Designing a nanobody against a Flavobacterium META domain-containing protein

A threonine in a surface loop is the landmark of this site on the target, a META domain-containing protein from Flavobacterium. Methionines lie on either side of it in the loop, and the neighbouring strands carry glycines and charged residues.

Target sequence: MKKVTLSLLTLALVSIGCNTAKKTTATASLEGTKWKLVELNGKPVSQTQMGKDVYLQLDAKDHRISGFSGCNGFGGTYTLKEGSRIELSQLMGTLMACPDLDTETAFLEVLRTVDNYNHNGKTLQLNKARMAPLAKFEAAK

Starting nanobody: QVQLVESGGGLVQAGGSLRLSCAASGFTIDDAMMAWYRQAPGKEREWVAAISDDGSYTKYADSVKGRFTISRDNAKNTVYLQMNSLKPEDTAVYYCYVVDGGEYWGQGTQVTVSA

The two are predicted to dock like this:
Amino acid sequence: MKKVTLSLLTLALVSIGCNTAKKTTATASLEGTKWKLVELNGKPVSQTQMGKDVYLQLDAKDHRISGFSGCNGFGGTYTLKEGSRIELSQLMGTLMACPDLDTETAFLEVLRTVDNYNHNGKTLQLNKARMAPLAKFEAAK
Amino acid sequence: QVQLVESGGGLVQAGGSLRLSCAASGFTIDDAMMAWYRQAPGKEREWVAAISDDGSYTKYADSVKGRFTISRDNAKNTVYLQMNSLKPEDTAVYYCYVVDGGEYWGQGTQVTVSA
């Protein structure tokens, strides 16, 4: 008489990690995320001469947009509507002049013009009607 | 937690002077551009002056150029507005303003200039 073994494999399987690593940066929400500008009117954008990124952020708590537009900090109001529509209004700022004023002027004009957006958790695009995107952003940390 | 507190307002006769202070807490102003706005009764808030983070750039509304001077003392975490040659049209609540990881306003300080 003899014991049979259960060859039991402990499968402590944890498909570990797999999903966690790839999720952390792929699903930035539209609101709350700092959106770094990477393309404006079809042209790539780099850091300004002041060494700062142009960016925007939408704060769901008070429905305020804010960020850095090239020369200045800026703020304003945003409204989200069905169909991925967005309205930006009442833009204000610190309003200094600086070497990057052309970039700032173009960026703020785009913000006054756009009426809809697309985002996919990593990138944000701001658009007017069905034209090519007027501004493209990447999620910052 | 970020807080801006204005002080130094008051009642003054036309031609007089006041110095406003905006003390910041909850952040350091070393890397922030700051501005003064004002709002007269029944009017929209209007921009008055701004200063860069290191003080090397300043800008003024045309209505105050030559009379007002913005300055900063980063060691005291404070921005100032020296207002000279005050006119009744300068009567308003004066607010300081910053964008630094969000948009922040102070509570305002009243300036009243009597004729």

Every structure here is computed, and every binding outcome is inferred from those models rather than measured. Numbering runs sequentially along each chain and follows no antibody scheme.

The threonine is target T94, and the starting binder surrounds it with M33, A35, A50 and Y97. Binder V99 lies against target G67, G73 and F74, while binder E103 forms a salt bridge with target R64. Each round edits the best design so far and is judged against it.

1. In this binder, G102K leaves predicted binding about the same. Binder G102, in CDR3, only grazes target S66, whereas the lysine forms salt bridges with target D59 and D62, and binder E103 settles against S66. The new charge pairs may only repay the cost of shedding water and ordering a flexible side chain. The starting design stays.

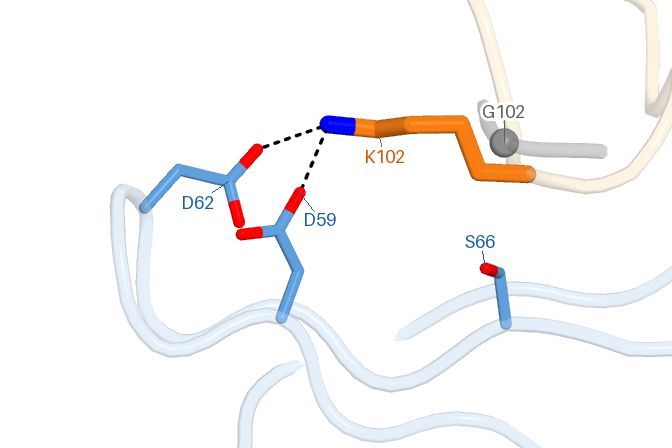
Binder edit G102K near target D59, D62 and S66, with the old side chain gray, the new one orange and target residues blue. Here and below, any dashes link polar atoms that lie close in one sampled model; the description keeps to bonds found in a majority of the models.

2. The predicted effect of M33L/V99R/D100R is reduced binding. Before the edits, M33 in CDR1 rests against target M50, F68, N72, T94 and M96, V99 covers the strand glycines, and its CDR3 neighbour D100 has no steady partner. The variant cannot be placed reliably on the target. Arginine may be too bulky at 99, but no single edit can be blamed, and none is kept.

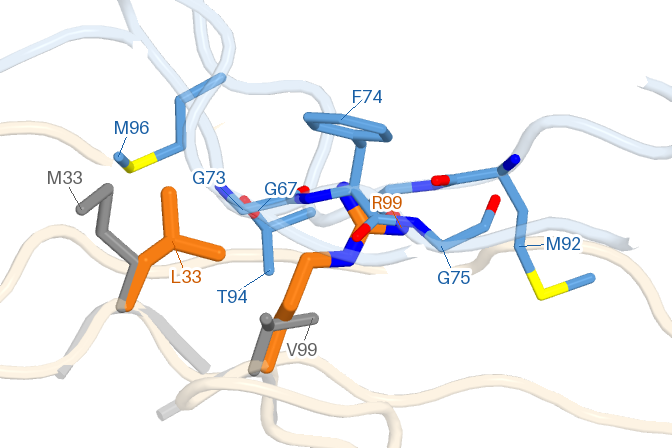
Binder M33L/V99R laid onto the earlier design's pose, with target residues including G67, G73, F74, T94 and M96.

3. There is reason to expect that M33Q/A50T/G102K makes binding stronger. Where methionine only packed, binder Q33 hydrogen-bonds to target T94 and the C71 backbone, still touching T94 and M96. In CDR2, T50 keeps alanine's contact with target T94, adds a hydrogen bond to its backbone and reaches M96. Binder K102 pairs with target D59. Elsewhere, binder K59 bonds to the target L95 backbone and binder E103 meets target S66, while binder D31 and W47 lose their hydrogen bonds to target K52 and T94. Since G102K alone changed little, polar pairing with the target backbone is a plausible source of the gain, though neither other edit is isolated. All three are carried forward.

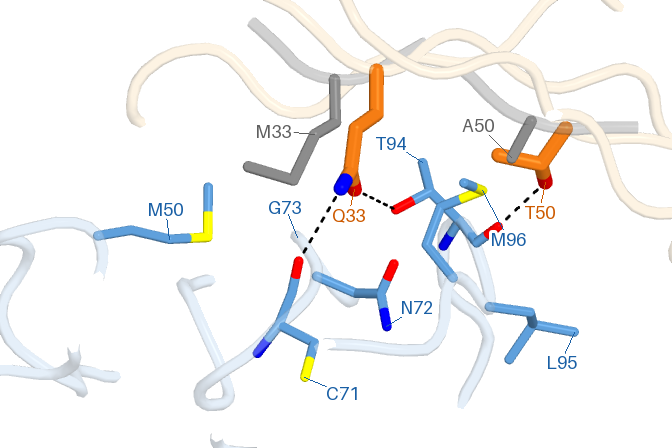
Binder M33Q/A50T beside target residues including C71, N72, T94, L95 and M96.

4. The next edit is Q33R, and the predicted outcome is a decline in binding. Arginine keeps the bond to the target C71 backbone and the packing against T94 and M96, but trades the hydrogen bond with T94 for one with N72. Binder K102 gains target D62 and binder E103 gains target G75, without making up the difference. A shorter, neutral amide seems to suit this spot better, and Q33 stays.

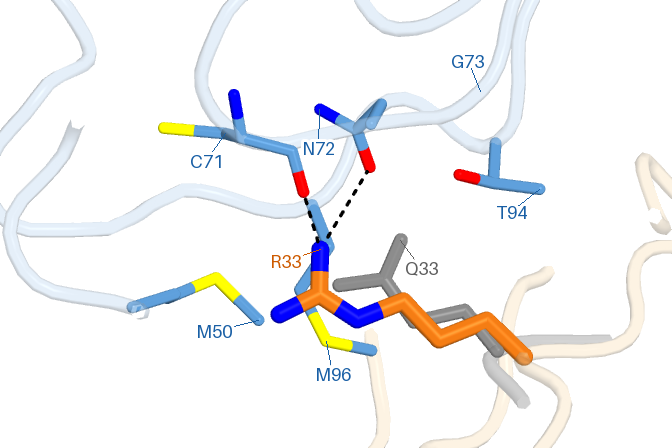
Binder Q33R with target M50, C71, N72, G73, T94 and M96.

5. In the models, Y57S/Y97I/K102R sharply reduces binding. Beforehand, Y57 in CDR2 leans on target M96, Y97 in CDR3 lies against target G93 and T94 and bonds to the G75 backbone, and binder K102 pairs with target D59. No trustworthy arrangement emerges afterward. Losing both aromatic rings could remove much of the loop's cover, although the edits cannot be separated. They are discarded.

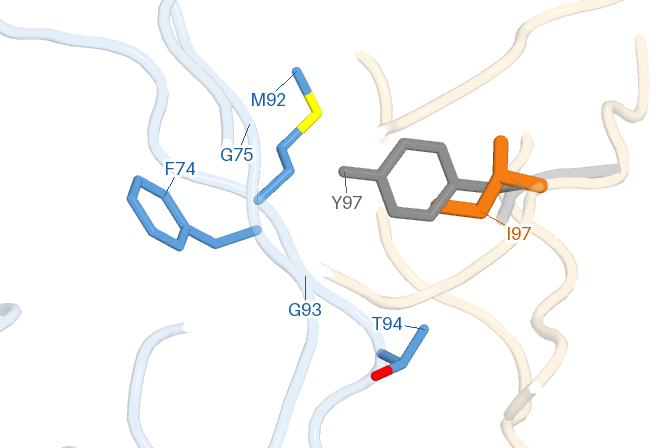
Binder Y97I laid onto the earlier design's pose, with target F74, G75, M92, G93 and T94.

6. The computed effect of A35G is weaker binding than in the best design so far. The methyl group of A35, in CDR1, touches target T94, and without it the binder's placement becomes uncertain. Glycine probably leaves a small cavity, loosens the binder's backbone, or both. Alanine is retained.

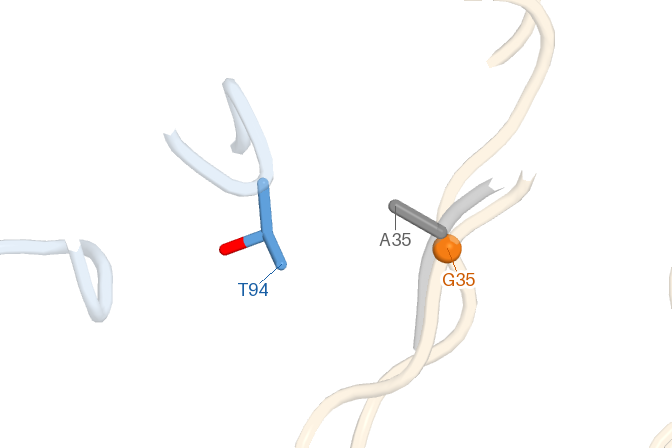
Binder A35G next to target T94.

7. V99Y is expected to make binding much weaker. Binder V99 sits against target G73 and F74, and the tyrosine variant finds no convincing fit. Because glycine has no side chain, the valine lies close to the target's backbone, where there may be little room for a ring. Valine stays.

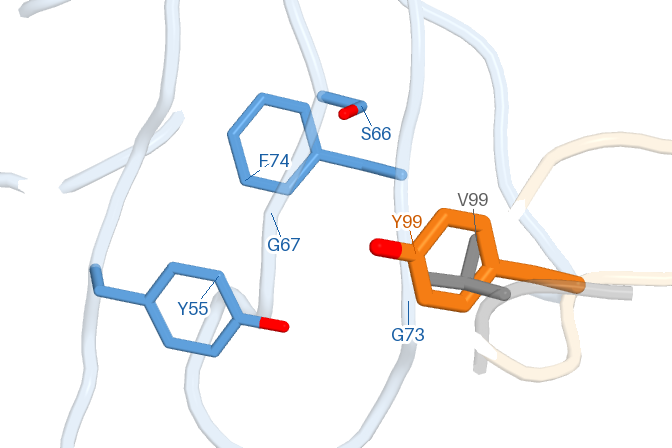
Binder V99Y with target Y55, S66, G67, G73 and F74.

8. The binder receives Q33L/Y57N/E103S, and predicted binding falls steeply. There is no dependable model of the new contacts. Chemically, leucine cannot replace glutamine's hydrogen bonds to target C71 and T94, asparagine offers target M96 less surface than tyrosine does, and serine has no charge to pair with target R64. Any of these could contribute, and the set is dropped.

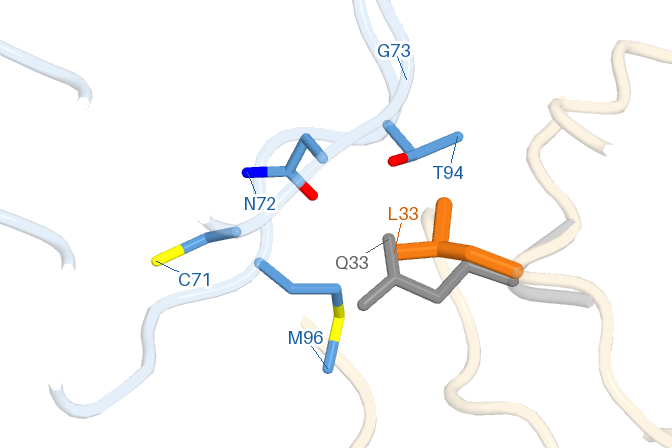
Binder Q33L laid onto the earlier design's pose, with target C71, N72, G73, T94 and M96.

9. On its own, E103S reduces predicted binding. Binder E103, in CDR3, forms the salt bridge with target R64 and rests against S66, while the serine variant has no well-defined position on the target. This single edit suggests that the negative charge matters. The decline is smaller than in round 8, so the other edits there probably added harm. E103 remains.

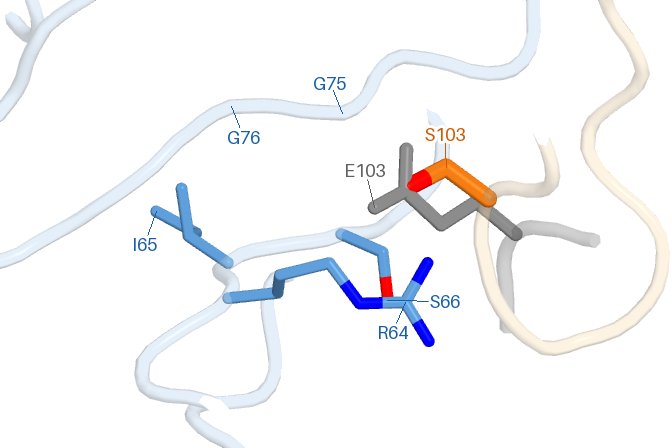
Binder E103S with target R64, I65, S66, G75 and G76.

10. The modelled effect of T50S/Y57N/E103L is greatly reduced binding. Binder T50 and Y57 had both touched target M96, with T50 also bonded to the target T94 backbone, and the new complex is too uncertain to read. Serine keeps the hydroxyl but loses a methyl, asparagine lacks the ring, and leucine offers target R64 no countercharge. Each edit's share is unknown, and none is kept.

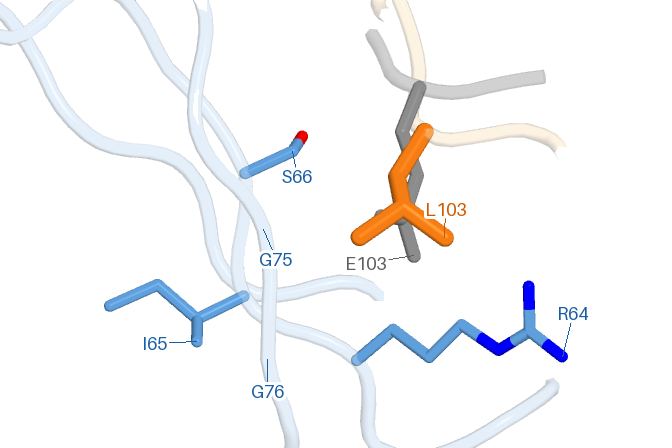
Binder E103L with target R64, I65, S66, G75 and G76.

11. There is reason to expect much weaker binding from V99R/G101L/E103S. This stretch of CDR3 had covered target G73 and F74 through V99, bonded to target Y55 through the G101 backbone, and paired with target R64 through E103. The variant does not settle into a credible complex. The fall exceeds that of E103S alone, hinting that crowding at 99 or lost flexibility at 101 adds a cost. The edits are set aside.

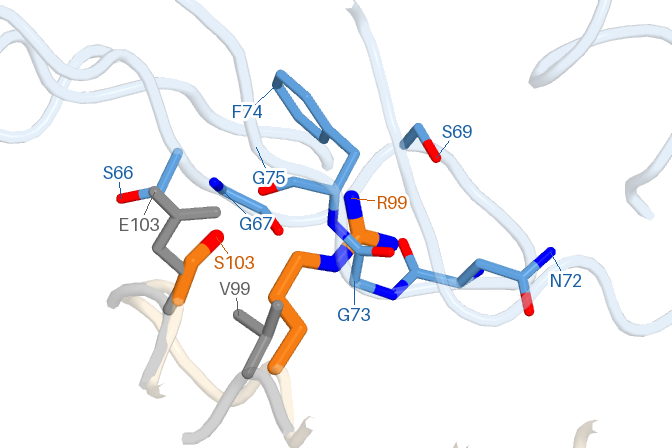
Binder V99R/E103S laid onto the earlier design's pose, with target residues including S66, G67, G73, F74 and G75.

12. The edit V99L is made, and the predicted outcome is a large decline. Valine's contact with target G73 and F74 gives way to an unresolved placement. Leucine is also hydrophobic and only one carbon larger, so, taken with V99Y, this points to a need for valine's compact, beta-branched shape. V99 stays.

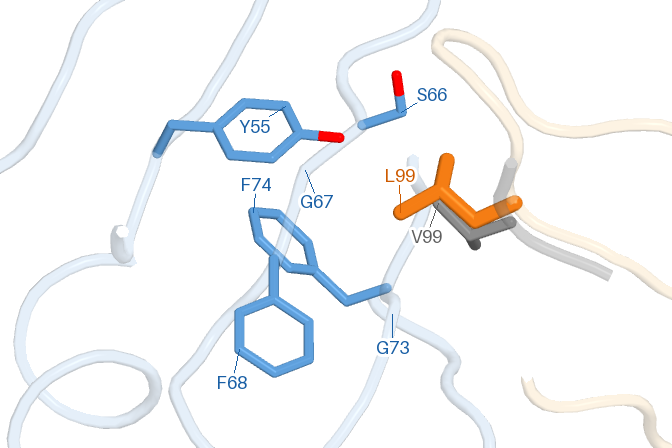
Binder V99L with target Y55, S66, G67, F68, G73 and F74.

13. In this binder, M34S boosts predicted binding. M34, in CDR1, has no lasting contact with the target, and serine only brushes target T94, so direct contact does not explain the gain. Elsewhere, binder Q33 and Y57 gain hydrogen bonds to the backbones of target G73 and A97 respectively, while binder V99 loses touch with target F74. The smaller residue may let nearby loops reseat. M34S is carried forward.

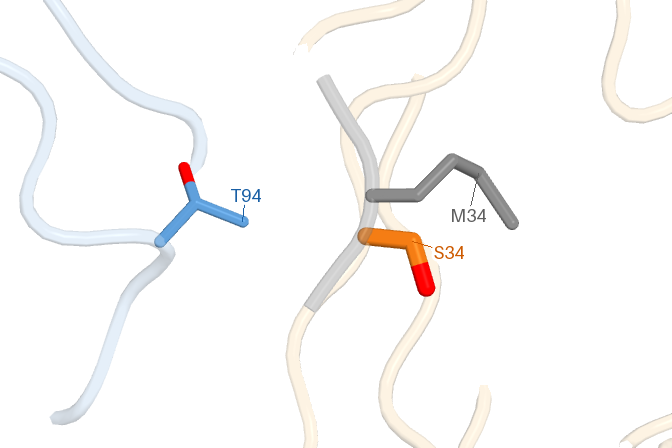
Binder M34S next to target T94.

14. The computed effect of E103D is much stronger binding than in the best design so far. Aspartate keeps the salt bridge with target R64 and lies against S66, a contact that glutamate no longer makes steadily after M34S. Binder K102 now pairs with target D62 as well as D59. The same charge on a shorter side chain may draw CDR3 closer to this patch. E103D is kept.

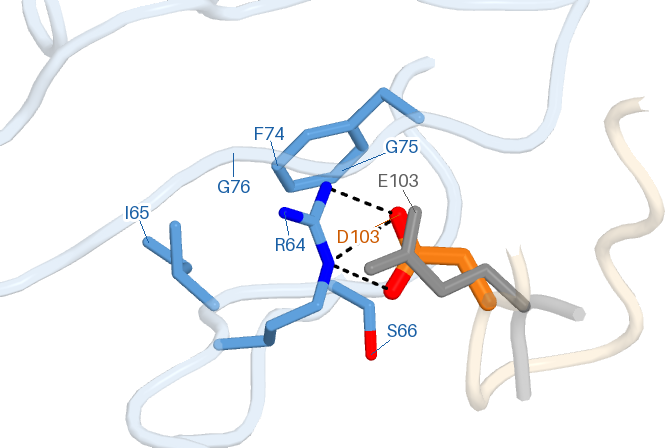
Binder E103D with target R64, I65, S66, F74, G75 and G76.

15. Q33R, tried on the updated binder, is expected to make binding far weaker. Binder Q33 now hydrogen-bonds to target T94 and the C71 and G73 backbones, nestled among N72, T94 and M96. With arginine, no reliable complex is found. The penalty is larger than in round 4, perhaps because a closer fit leaves less room for a long, charged side chain. Glutamine stays.

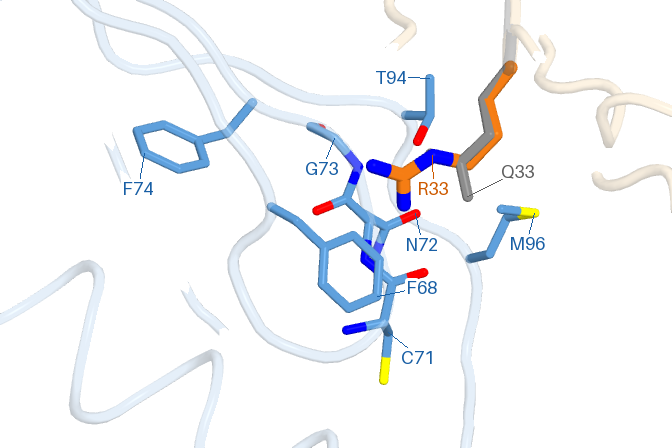
Binder Q33R laid onto the earlier design's pose, with target residues including C71, N72, G73, T94 and M96.

The best design overall comes from round 14. It carries M33Q/M34S/A50T/G102K/E103D, has a confidently modelled interface, and is predicted to bind far better than the start.

Final sequence: QVQLVESGGGLVQAGGSLRLSCAASGFTIDDAQSAWYRQAPGKEREWVATISDDGSYTKYADSVKGRFTISRDNAKNTVYLQMNSLKPEDTAVYYCYVVDGKDYWGQGTQVTVSA

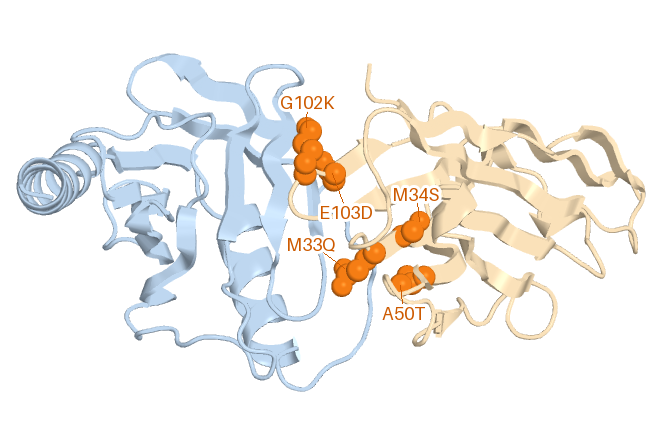
The final complex, with the target pale blue, the binder pale orange and side chains that differ from the start as orange spheres.

The predictions favor a binder that encloses target T94 and hydrogen-bonds to the backbone nearby. That means a neutral amide at binder position 33, alanine's methyl at 35 and serine rather than methionine at 34. Threonine fits at 50, although it is never tested alone. Binder Y57 and Y97 supply both packing and bonds to the target backbone, while framework Y37, R45 and W105 cover target M92, and framework W47 covers target L95.

Along the strands, the models favor compact valine at binder 99 and a short acid at 103, facing target R64. Lysine at 102 complements target D59 and D62, but brings no clear gain by itself. The predictions argue against arginine at 33, glycine at 35, larger side chains at 99 and loss of the charge at 103. Replacing binder Y57 or Y97 also looks risky, though that evidence comes only from combined edits.